# Substitutions in a nanobody against a thioredoxin domain-containing protein

The nanobody (VHH) covers a surface made mostly of loops, with a few helix and strand residues, on a thioredoxin domain-containing protein from unclassified Candidatus Omnitrophota. The patch mixes aromatic, aliphatic and charged side chains with exposed backbone. All structures and effects on binding are computational calls from a structure prediction model, not measurements.

Target sequence: MRKKFKVLAVVAVISTSSFVFGQSSPQAKVIAHYFHGSFRCVTCTNMEKYSKEAIETNFKDDLASGRLEFKAVNIEERGNEHFVDDYKLYTKSLILSRVKDGKEVKSKNLDKIWELARNKQKFMDYVTGEIREFMKDTQ

Starting nanobody: QVQLVESGGGLVQAGGSLRLSCAASGFLDDDYEWAWYRQAPGKEREWVAAISGRGGRTKYADSVKGRFTISRDNAKNTVYLQMNSLKPEDTAVYYCYVLSRYIYWGQGTQVTVSA

Modelled complex:
């Protein structure tokens, strides 16, 4: 959000906010990346859907605050090629990434998603539990 | 266990053509796709083209659209890349790639396009 002149700086500097010349408020955030290909199979589509549903159902406040974000990423699109090397991807994968100050400080591959892909409830419980554990590093 | 072996690379004059092949050994499940990637000296690997394992749906990078054609022969477990109107900037090691549940890479084949 870009601010112009006529700033209301007096009133709500509670956020301390967003001062024009490049204030940064470093926050830790978690990104859940679901990595997939160009041509979607049913299993691949379901795992994305279940991951998104688990996150939207169980992490509403974290999504609203921006502390958690879900991204589906096609590894075959230009500009995304680096993800295979960055995470040493060997499957279509759900990867949790913790970012502080614009830099990733931790990642985890949720590699049981393929084992659980045919059981929606177990899948969602696994993803939810892993994200809760991963987010404990918010300190 | 899948192994991918590329062939068909070589030296060609600008404007010329080459056809790359990649044969897979081992089992591929029904929900897979082929792709070609390439890596020029000093550059990061980039995606070039993909074809679905069923139905023959294709996608191409903008830099190769209209010049390259990806195709497959499922009976031979083989994917092809027909490269026409080659340019010096197409010079790279070309890698075969299969995405199923798992990601498989070939060893690469060199394509060199001289001016």
């Amino acid at each position: 959000m870009r601010k112009k002149f006529k700033v209301l700086a007096v009133v709500a500097v509670i956020s301390t906010s967003s001062f024009v010349f490049g204030q940064s408020s470093p926050q830790a955030k978690v990104i859940a990346h679901y990595f997939h290909g160009s041509f979607r199979c049913v299993t691949c589509t379901n795992m994305e859907k279940y991951s998104k549903e688990a996150i939207e159902t169980n992490f509403k406040d974290d999504l609203a605050s921006g502390r958690l974000e879900f991204k589906a990423v096609n590894i075959e699109e230009r500009g995304n090629e680096h993800f295979v090397d960055d995470y040493k991807l060997y499957t279509k994968s759900l990867i949790l990434s913790r970012v502080k100050d614009g830099k990733e400080v931790k990642s985890k591959n949720l590699d049981k998603i393929w084992e659980l892909a045919r059981n929606k409830q177990k899948f969602m419980d696994y993803v939810t539990g892993e994200i809760r554990e991963f987010m404990k590093d918010t300190q | 266990q899948v192994q991918l072996v590329e062939s068909g690379g070589g030296l060609v004059q600008a404007g010329g053509s080459l056809r790359l092949s990649c044969a897979a050994s081992g089992f591929l499940d029904d929900d897979y796709e082929w792709a070609w990637y390439r890596q020029a000296p000093g550059k990061e690997r980039e995606w070039v083209a993909a074809i679905s394992g069923r139905g023959g749906r294709t996608k191409y990078a903008d830099s190769v659209k209209g010049r390259f054609t990806i195709s497959r022969d499922n009976a031979k477990n083989t994917v092809y890349l027909q490269m026409n109107s080659l340019k010096p900037e197409d010079t790279a090691v070309y890698y075969c790639y299969v995405l199923s549940r798992y990601i498989y890479w070939g060893q690469g084949t060199q394509v060199t396009v001289s001016a």

Residues are numbered sequentially along each chain, not by an antibody scheme. Initially, the binder's CDR1 and CDR2 gather around target Phe39, its CDR3 runs along target Leu89 to Lys92, and its framework reaches target Ile75, Glu76, Arg78 and Glu81.

## 1. S52L, K59G, L99P and Y102N

Combining S52L and K59G in CDR2 with L99P and Y102N in CDR3 gives a large predicted loss against the starting design. Originally, binder Ser52 and Lys59 lie against target Phe39, Leu99 against target Lys92, and Tyr102 against target Thr91. The variant cannot be placed reliably, and no single substitution can be blamed.

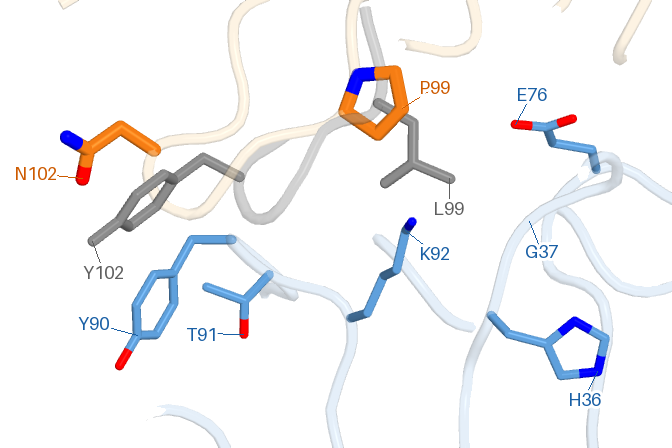
L99P and Y102N, overlaid on the earlier pose near target Glu76, Thr91 and Lys92, with old side chains gray, new ones orange and target residues blue. The close-ups each come from a single predicted structure, whose polar contacts are dashed; the discussion ignores those that don't recur across predictions.

## 2. R57G

With R57G in CDR2, the nanobody is predicted to bind more weakly. Binder Arg57 rests against target Phe39, whereas glycine hardly reaches the ring, and binder Ala50 also loses its packing there. Reduced cover of this aromatic side chain probably accounts for the loss.

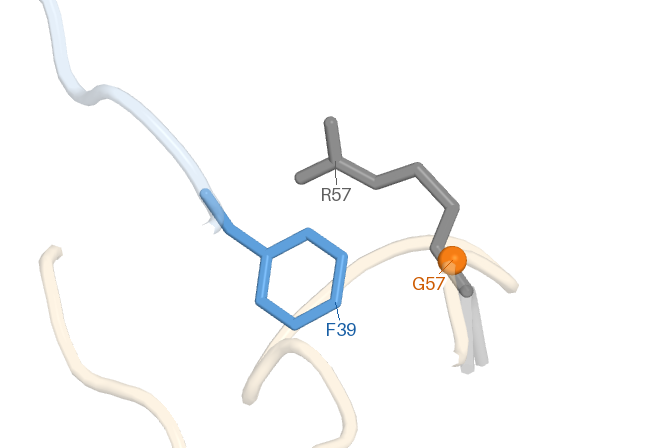
R57G beside target Phe39.

## 3. Y102W

Y102W in CDR3 is predicted to be damaging. Tryptophan meets target Thr91 as tyrosine does, and binder Arg101 adds a backbone hydrogen bond to that threonine. These contacts do not explain the loss.

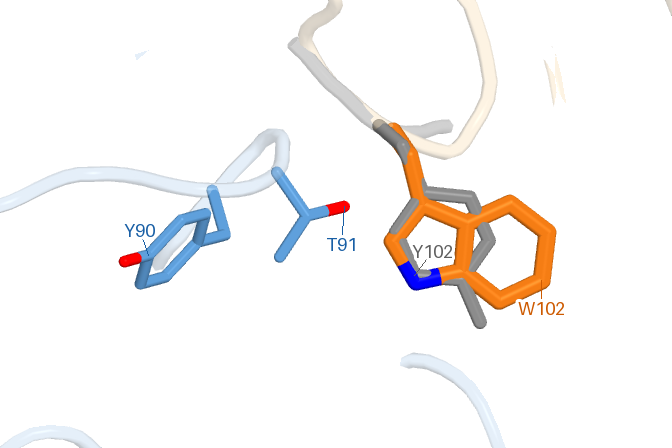
Y102W beside target Tyr90 and Thr91.

## 4. E33Y, R57E, S100G and Y102F

A variant carrying E33Y, R57E, S100G and Y102F, spread over all three CDRs, is predicted to bind much more weakly. In the starting design, binder Glu33 hydrogen-bonds to the backbone of target Ser38 and Phe39, while binder Arg57 and Tyr102 supply packing and Ser100 only grazes target Lys92. No dependable pose emerges to separate the four effects, and the starting design remains the running best.

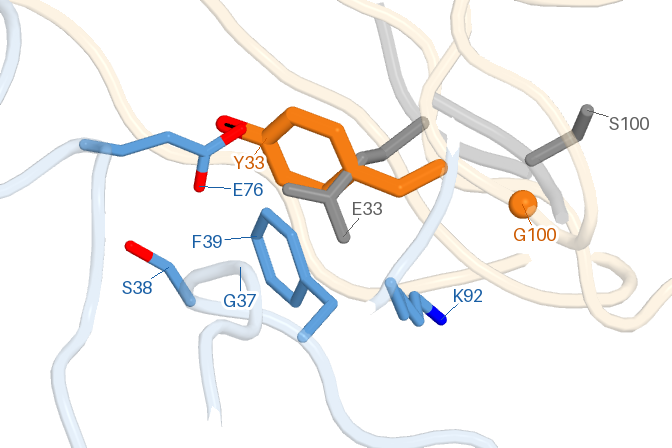
E33Y and S100G with target Ser38, Phe39, Glu76 and Lys92.

## 5. E33H, S52N, R57G and S100G

Together, E33H, S52N, R57G and S100G yield a predicted gain, and all four pass into the new running best. In CDR1, binder Glu33 sits close to the like charge of target Glu76. Histidine gives up the hydrogen bonds to the target backbone, but stays against target Phe39 and both contacts and hydrogen-bonds to Glu76, plausibly replacing repulsion with attraction.

Binder Asn52 keeps the contact with target Phe39, and the backbone of binder Gly100 gains a hydrogen bond to target Lys92. Binder positions 50 and 57 lose their packing on Phe39, as in variant 2. This comparison alone cannot apportion the credit.

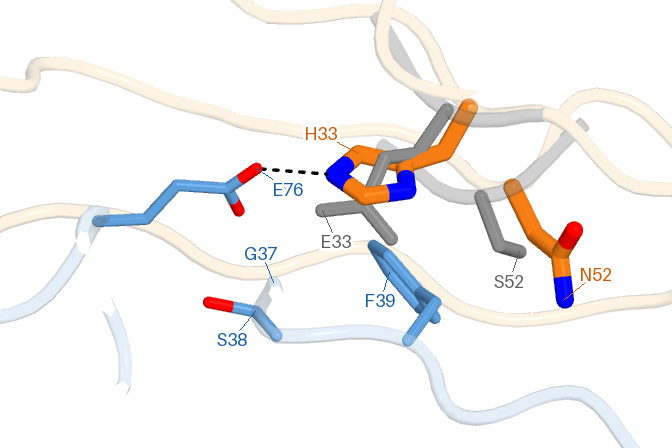
E33H and S52N with target Gly37, Ser38, Phe39 and Glu76.

## 6. A50S, N52Y, L99H and G100N

The set A50S, N52Y, L99H and G100N is predicted to be severely damaging. In the running best, binder Ala50 and Asn52 face target Phe39, and binder Leu99 and Gly100 engage target Lys92. Every replacement is larger, so crowding is possible, but without a credible modelled complex the cause stays open.

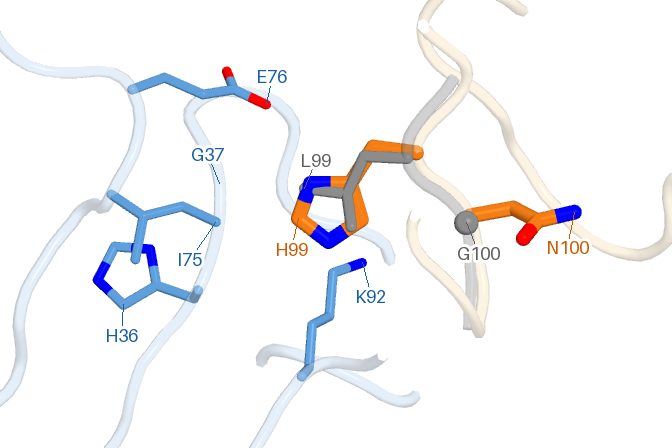
L99H and G100N near target Ile75, Glu76 and Lys92.

## 7. D29E

D29E in CDR1 is predicted to be tolerated, leaving binding about unchanged. Neither residue makes a lasting contact with the target, and the charge is conserved, which fits a neutral result. The running best keeps Asp29.

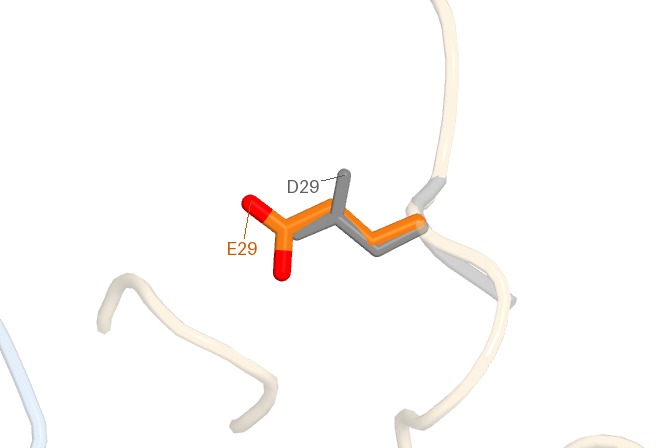
D29E, with no target residue close enough to draw.

## 8. I103F

A large predicted loss follows from I103F in CDR3. Binder Ile103 nestles against target Leu89, Tyr90 and Thr91 and pairs its backbone with that of Tyr90. Phenylalanine retains all of this and also reaches target Ile75 and Lys92.

Further contacts appear elsewhere, but binder Tyr97 loses its hold on target Glu76, and binder Leu99 leaves target Lys92. The bulky ring may make its new contacts at the expense of its neighbours' fit.

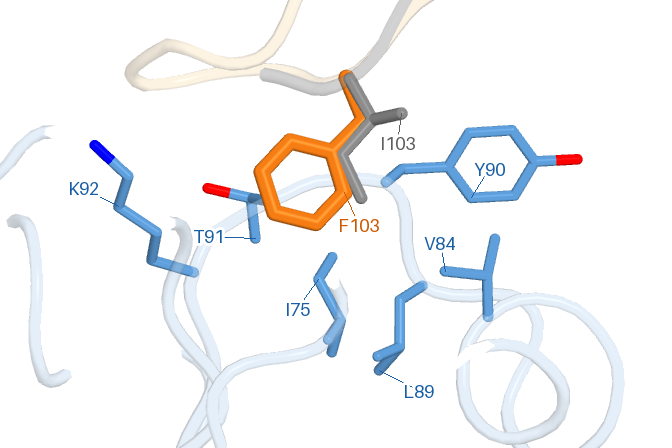
I103F among target Ile75, Val84 and Leu89 to Lys92.

## 9. H33E

Restoring the original CDR1 residue with H33E is predicted to make the nanobody bind far more weakly. Glutamate recovers its hydrogen bonds to the backbone of target Ser38 and Phe39, but again puts a negative charge beside target Glu76. Binder Tyr97 disengages from Glu76, and binder Arg101 trades its backbone pairing with target Lys92 for a bond to target Thr91.

This reversal isolates position 33 and shows that histidine matters to the prediction in this background, probably because it complements a carboxylate that glutamate repels.

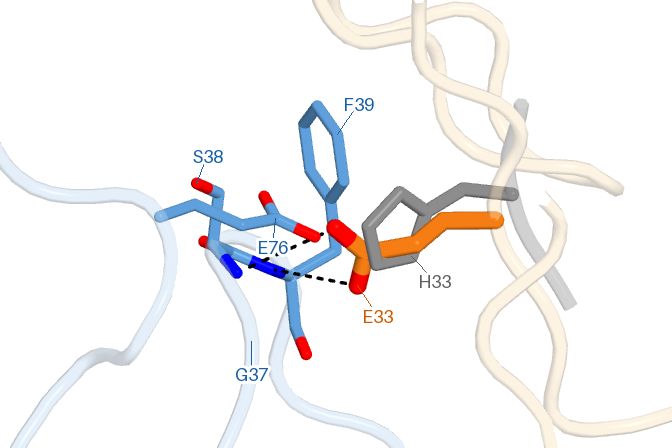
H33E with target Gly37, Ser38, Phe39 and Glu76.

## 10. Y102G

Y102G in CDR3 brings a steep predicted loss. Binder Tyr102 lies against target Tyr90 and Thr91 in the running best, while the glycine variant finds no well-defined position on the target. Removing the ring probably costs packing and loosens the loop. Since tryptophan also fares worse in variant 3, aromatic bulk alone seems insufficient.

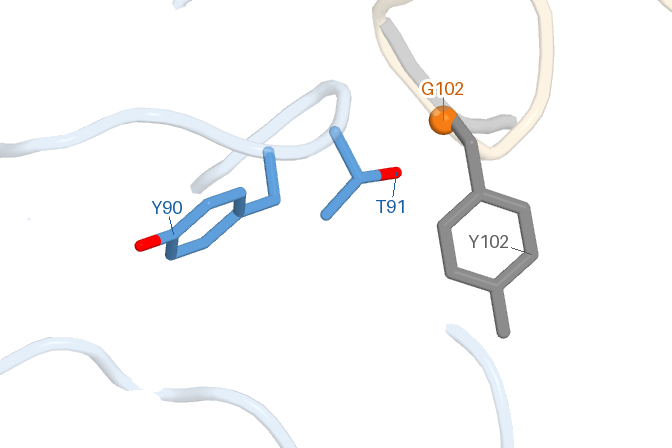
Y102G beside target Tyr90 and Thr91.

## 11. G100K

The G100K variant, altered in CDR3, is predicted to bind much more weakly. Binder Gly100 hydrogen-bonds through its backbone to target Lys92. A lysine here would bring bulk and positive charge close to that target lysine, although this is an inference, as the variant's placement is uncertain.

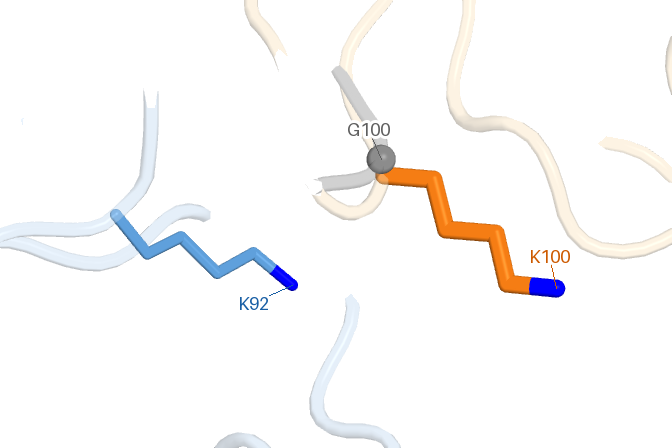
G100K beside target Lys92.

## 12. I103V

I103V in CDR3 is predicted to be highly damaging. Valine is only one carbon smaller than the isoleucine that contacts target Leu89, Tyr90 and Thr91, yet no reliable complex is obtained. Taken with I103F, this suggests a site with little tolerance for either a smaller or a larger side chain.

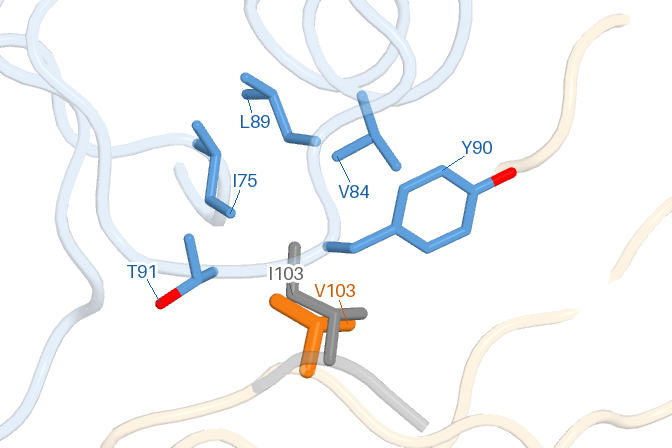
I103V among target Ile75, Val84, Leu89, Tyr90 and Thr91.

## 13. L99N

For L99N in CDR3, the result is a large predicted loss. Binder Leu99 leans on target Lys92, whereas asparagine hydrogen-bonds to target Glu76 and Lys92. Despite other added contacts, binder Arg101 loses its backbone pairing with Lys92, and binder Tyr102 comes away from target Thr91. The new polar bonds, which must compete with water, apparently do not replace leucine's nonpolar packing.

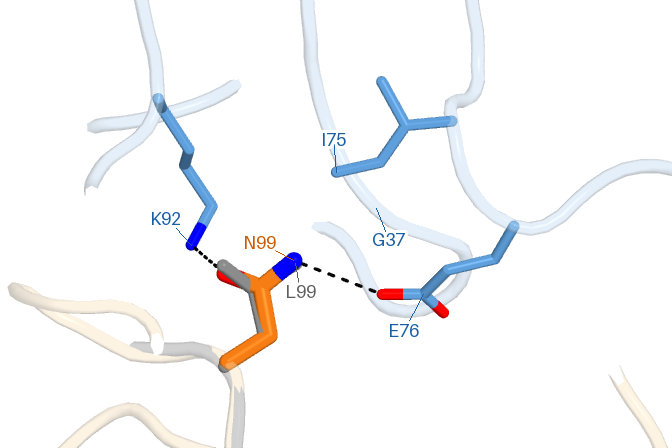
L99N with target Gly37, Ile75, Glu76 and Lys92.

## 14. K59P

With K59P in CDR2, the design is predicted to bind far more weakly. Binder Lys59 flanks target Phe39, and the variant has no trustworthy pose for comparison. Proline removes both the long side chain and a backbone hydrogen-bond donor, so lost packing and local distortion are each plausible.

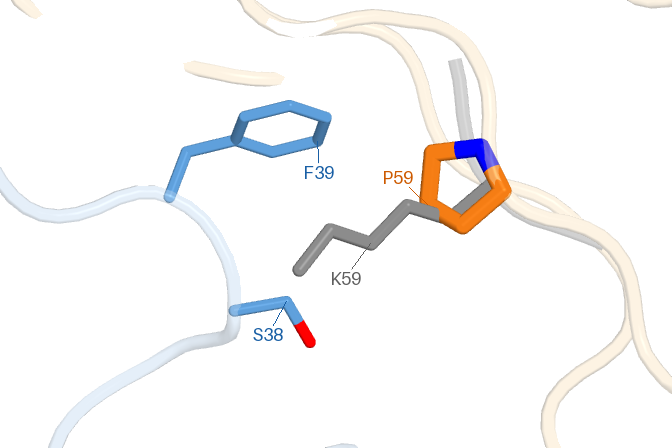
K59P, overlaid on the earlier pose beside target Ser38 and Phe39.

## 15. G53N

G53N in CDR2 is predicted to be advantageous and joins the running best. Neither glycine nor asparagine touches the target consistently, although binder His33 gains packing against target Gly37. An indirect effect on loop shape is possible, but the contacts do not establish it.

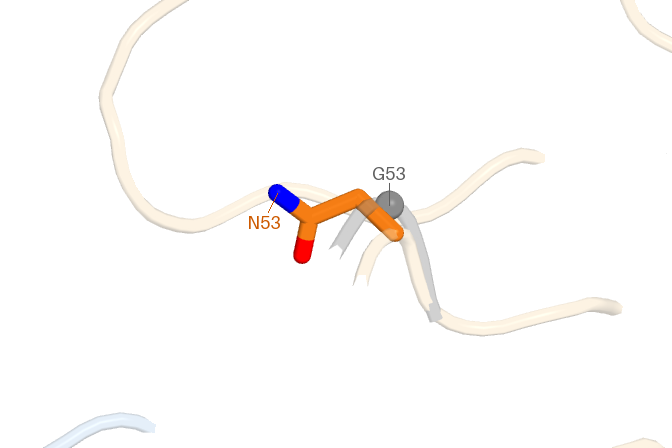
G53N, with no target residue close enough to draw.

## 16. Y97F

The Y97F variant, changed in CDR3, is predicted to bind more tightly and becomes the running best. Removing the hydroxyl ends a hydrogen bond to target Glu76, while the ring stays against that residue. Binder Trp47 now hydrogen-bonds to Glu76, and binder Leu99 gains contact with target Ile75. The hydroxyl may be dispensable because the carboxylate finds another partner as nearby packing improves.

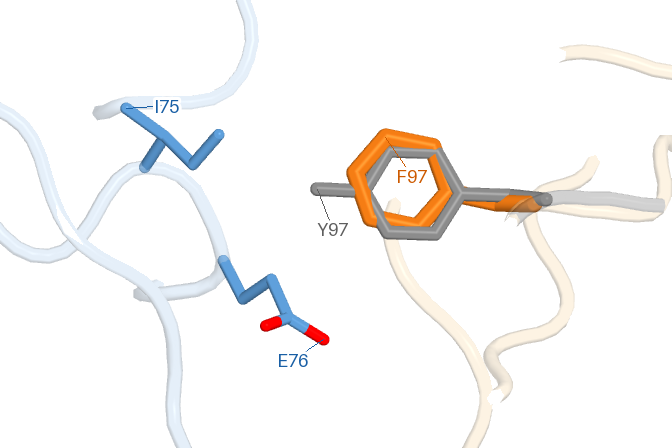
Y97F beside target Ile75 and Glu76.

## The resulting design

The overall best is variant 16, which carries E33H, S52N, G53N, R57G, Y97F and S100G. It is predicted to bind much more tightly than the starting nanobody, and its interface is modelled with confidence.

Final nanobody: QVQLVESGGGLVQAGGSLRLSCAASGFLDDDYHWAWYRQAPGKEREWVAAINNRGGGTKYADSVKGRFTISRDNAKNTVYLQMNSLKPEDTAVYYCFVLGRYIYWGQGTQVTVSA

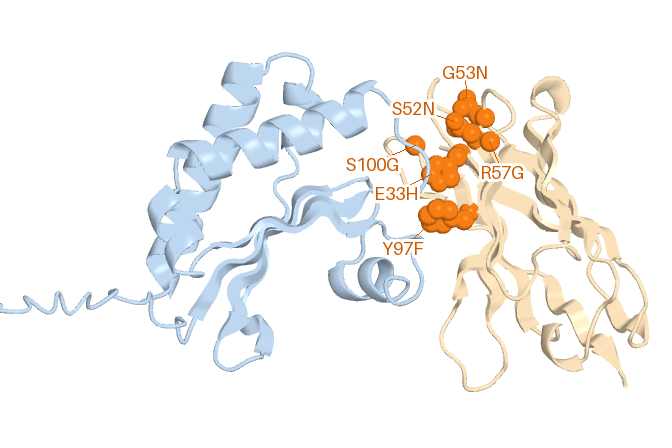
The whole final complex, with the target pale blue, the binder pale orange and the side chains that differ from the start as orange spheres.

## What this target wants from a binder

Around target Glu76, the predictions favor hydrogen-bond donors and ring packing: histidine at binder position 33, phenylalanine rather than tyrosine at 97, and the untested framework residue Trp47. Target Phe39 is covered by binder His33, Asn52 and Lys59, with Asn53 apparently helping indirectly. Binder Asn52 and Gly57 arrive only within a group, and R57G alone is a predicted loss, so neither is a demonstrated improvement.

Along target Leu89 to Lys92, the predictions favor a closely fitted CDR3, with nonpolar Leu99, small Gly100, tyrosine at 102 and isoleucine at 103. Binder Arg101 and Ile103 pair their backbones with the target's. The final model also places binder Asp31 on target Cys41, binder Trp105 on target Val84, and binder Arg45 in a salt bridge with target Asp85, though no variant tests these.

The predictions argue against an acid at binder position 33, proline at 59, asparagine at 99, lysine at 100, and either shrinking or enlarging the side chains at 102 and 103. They favor preserving the fit of CDR3 over adding contacts that disturb it.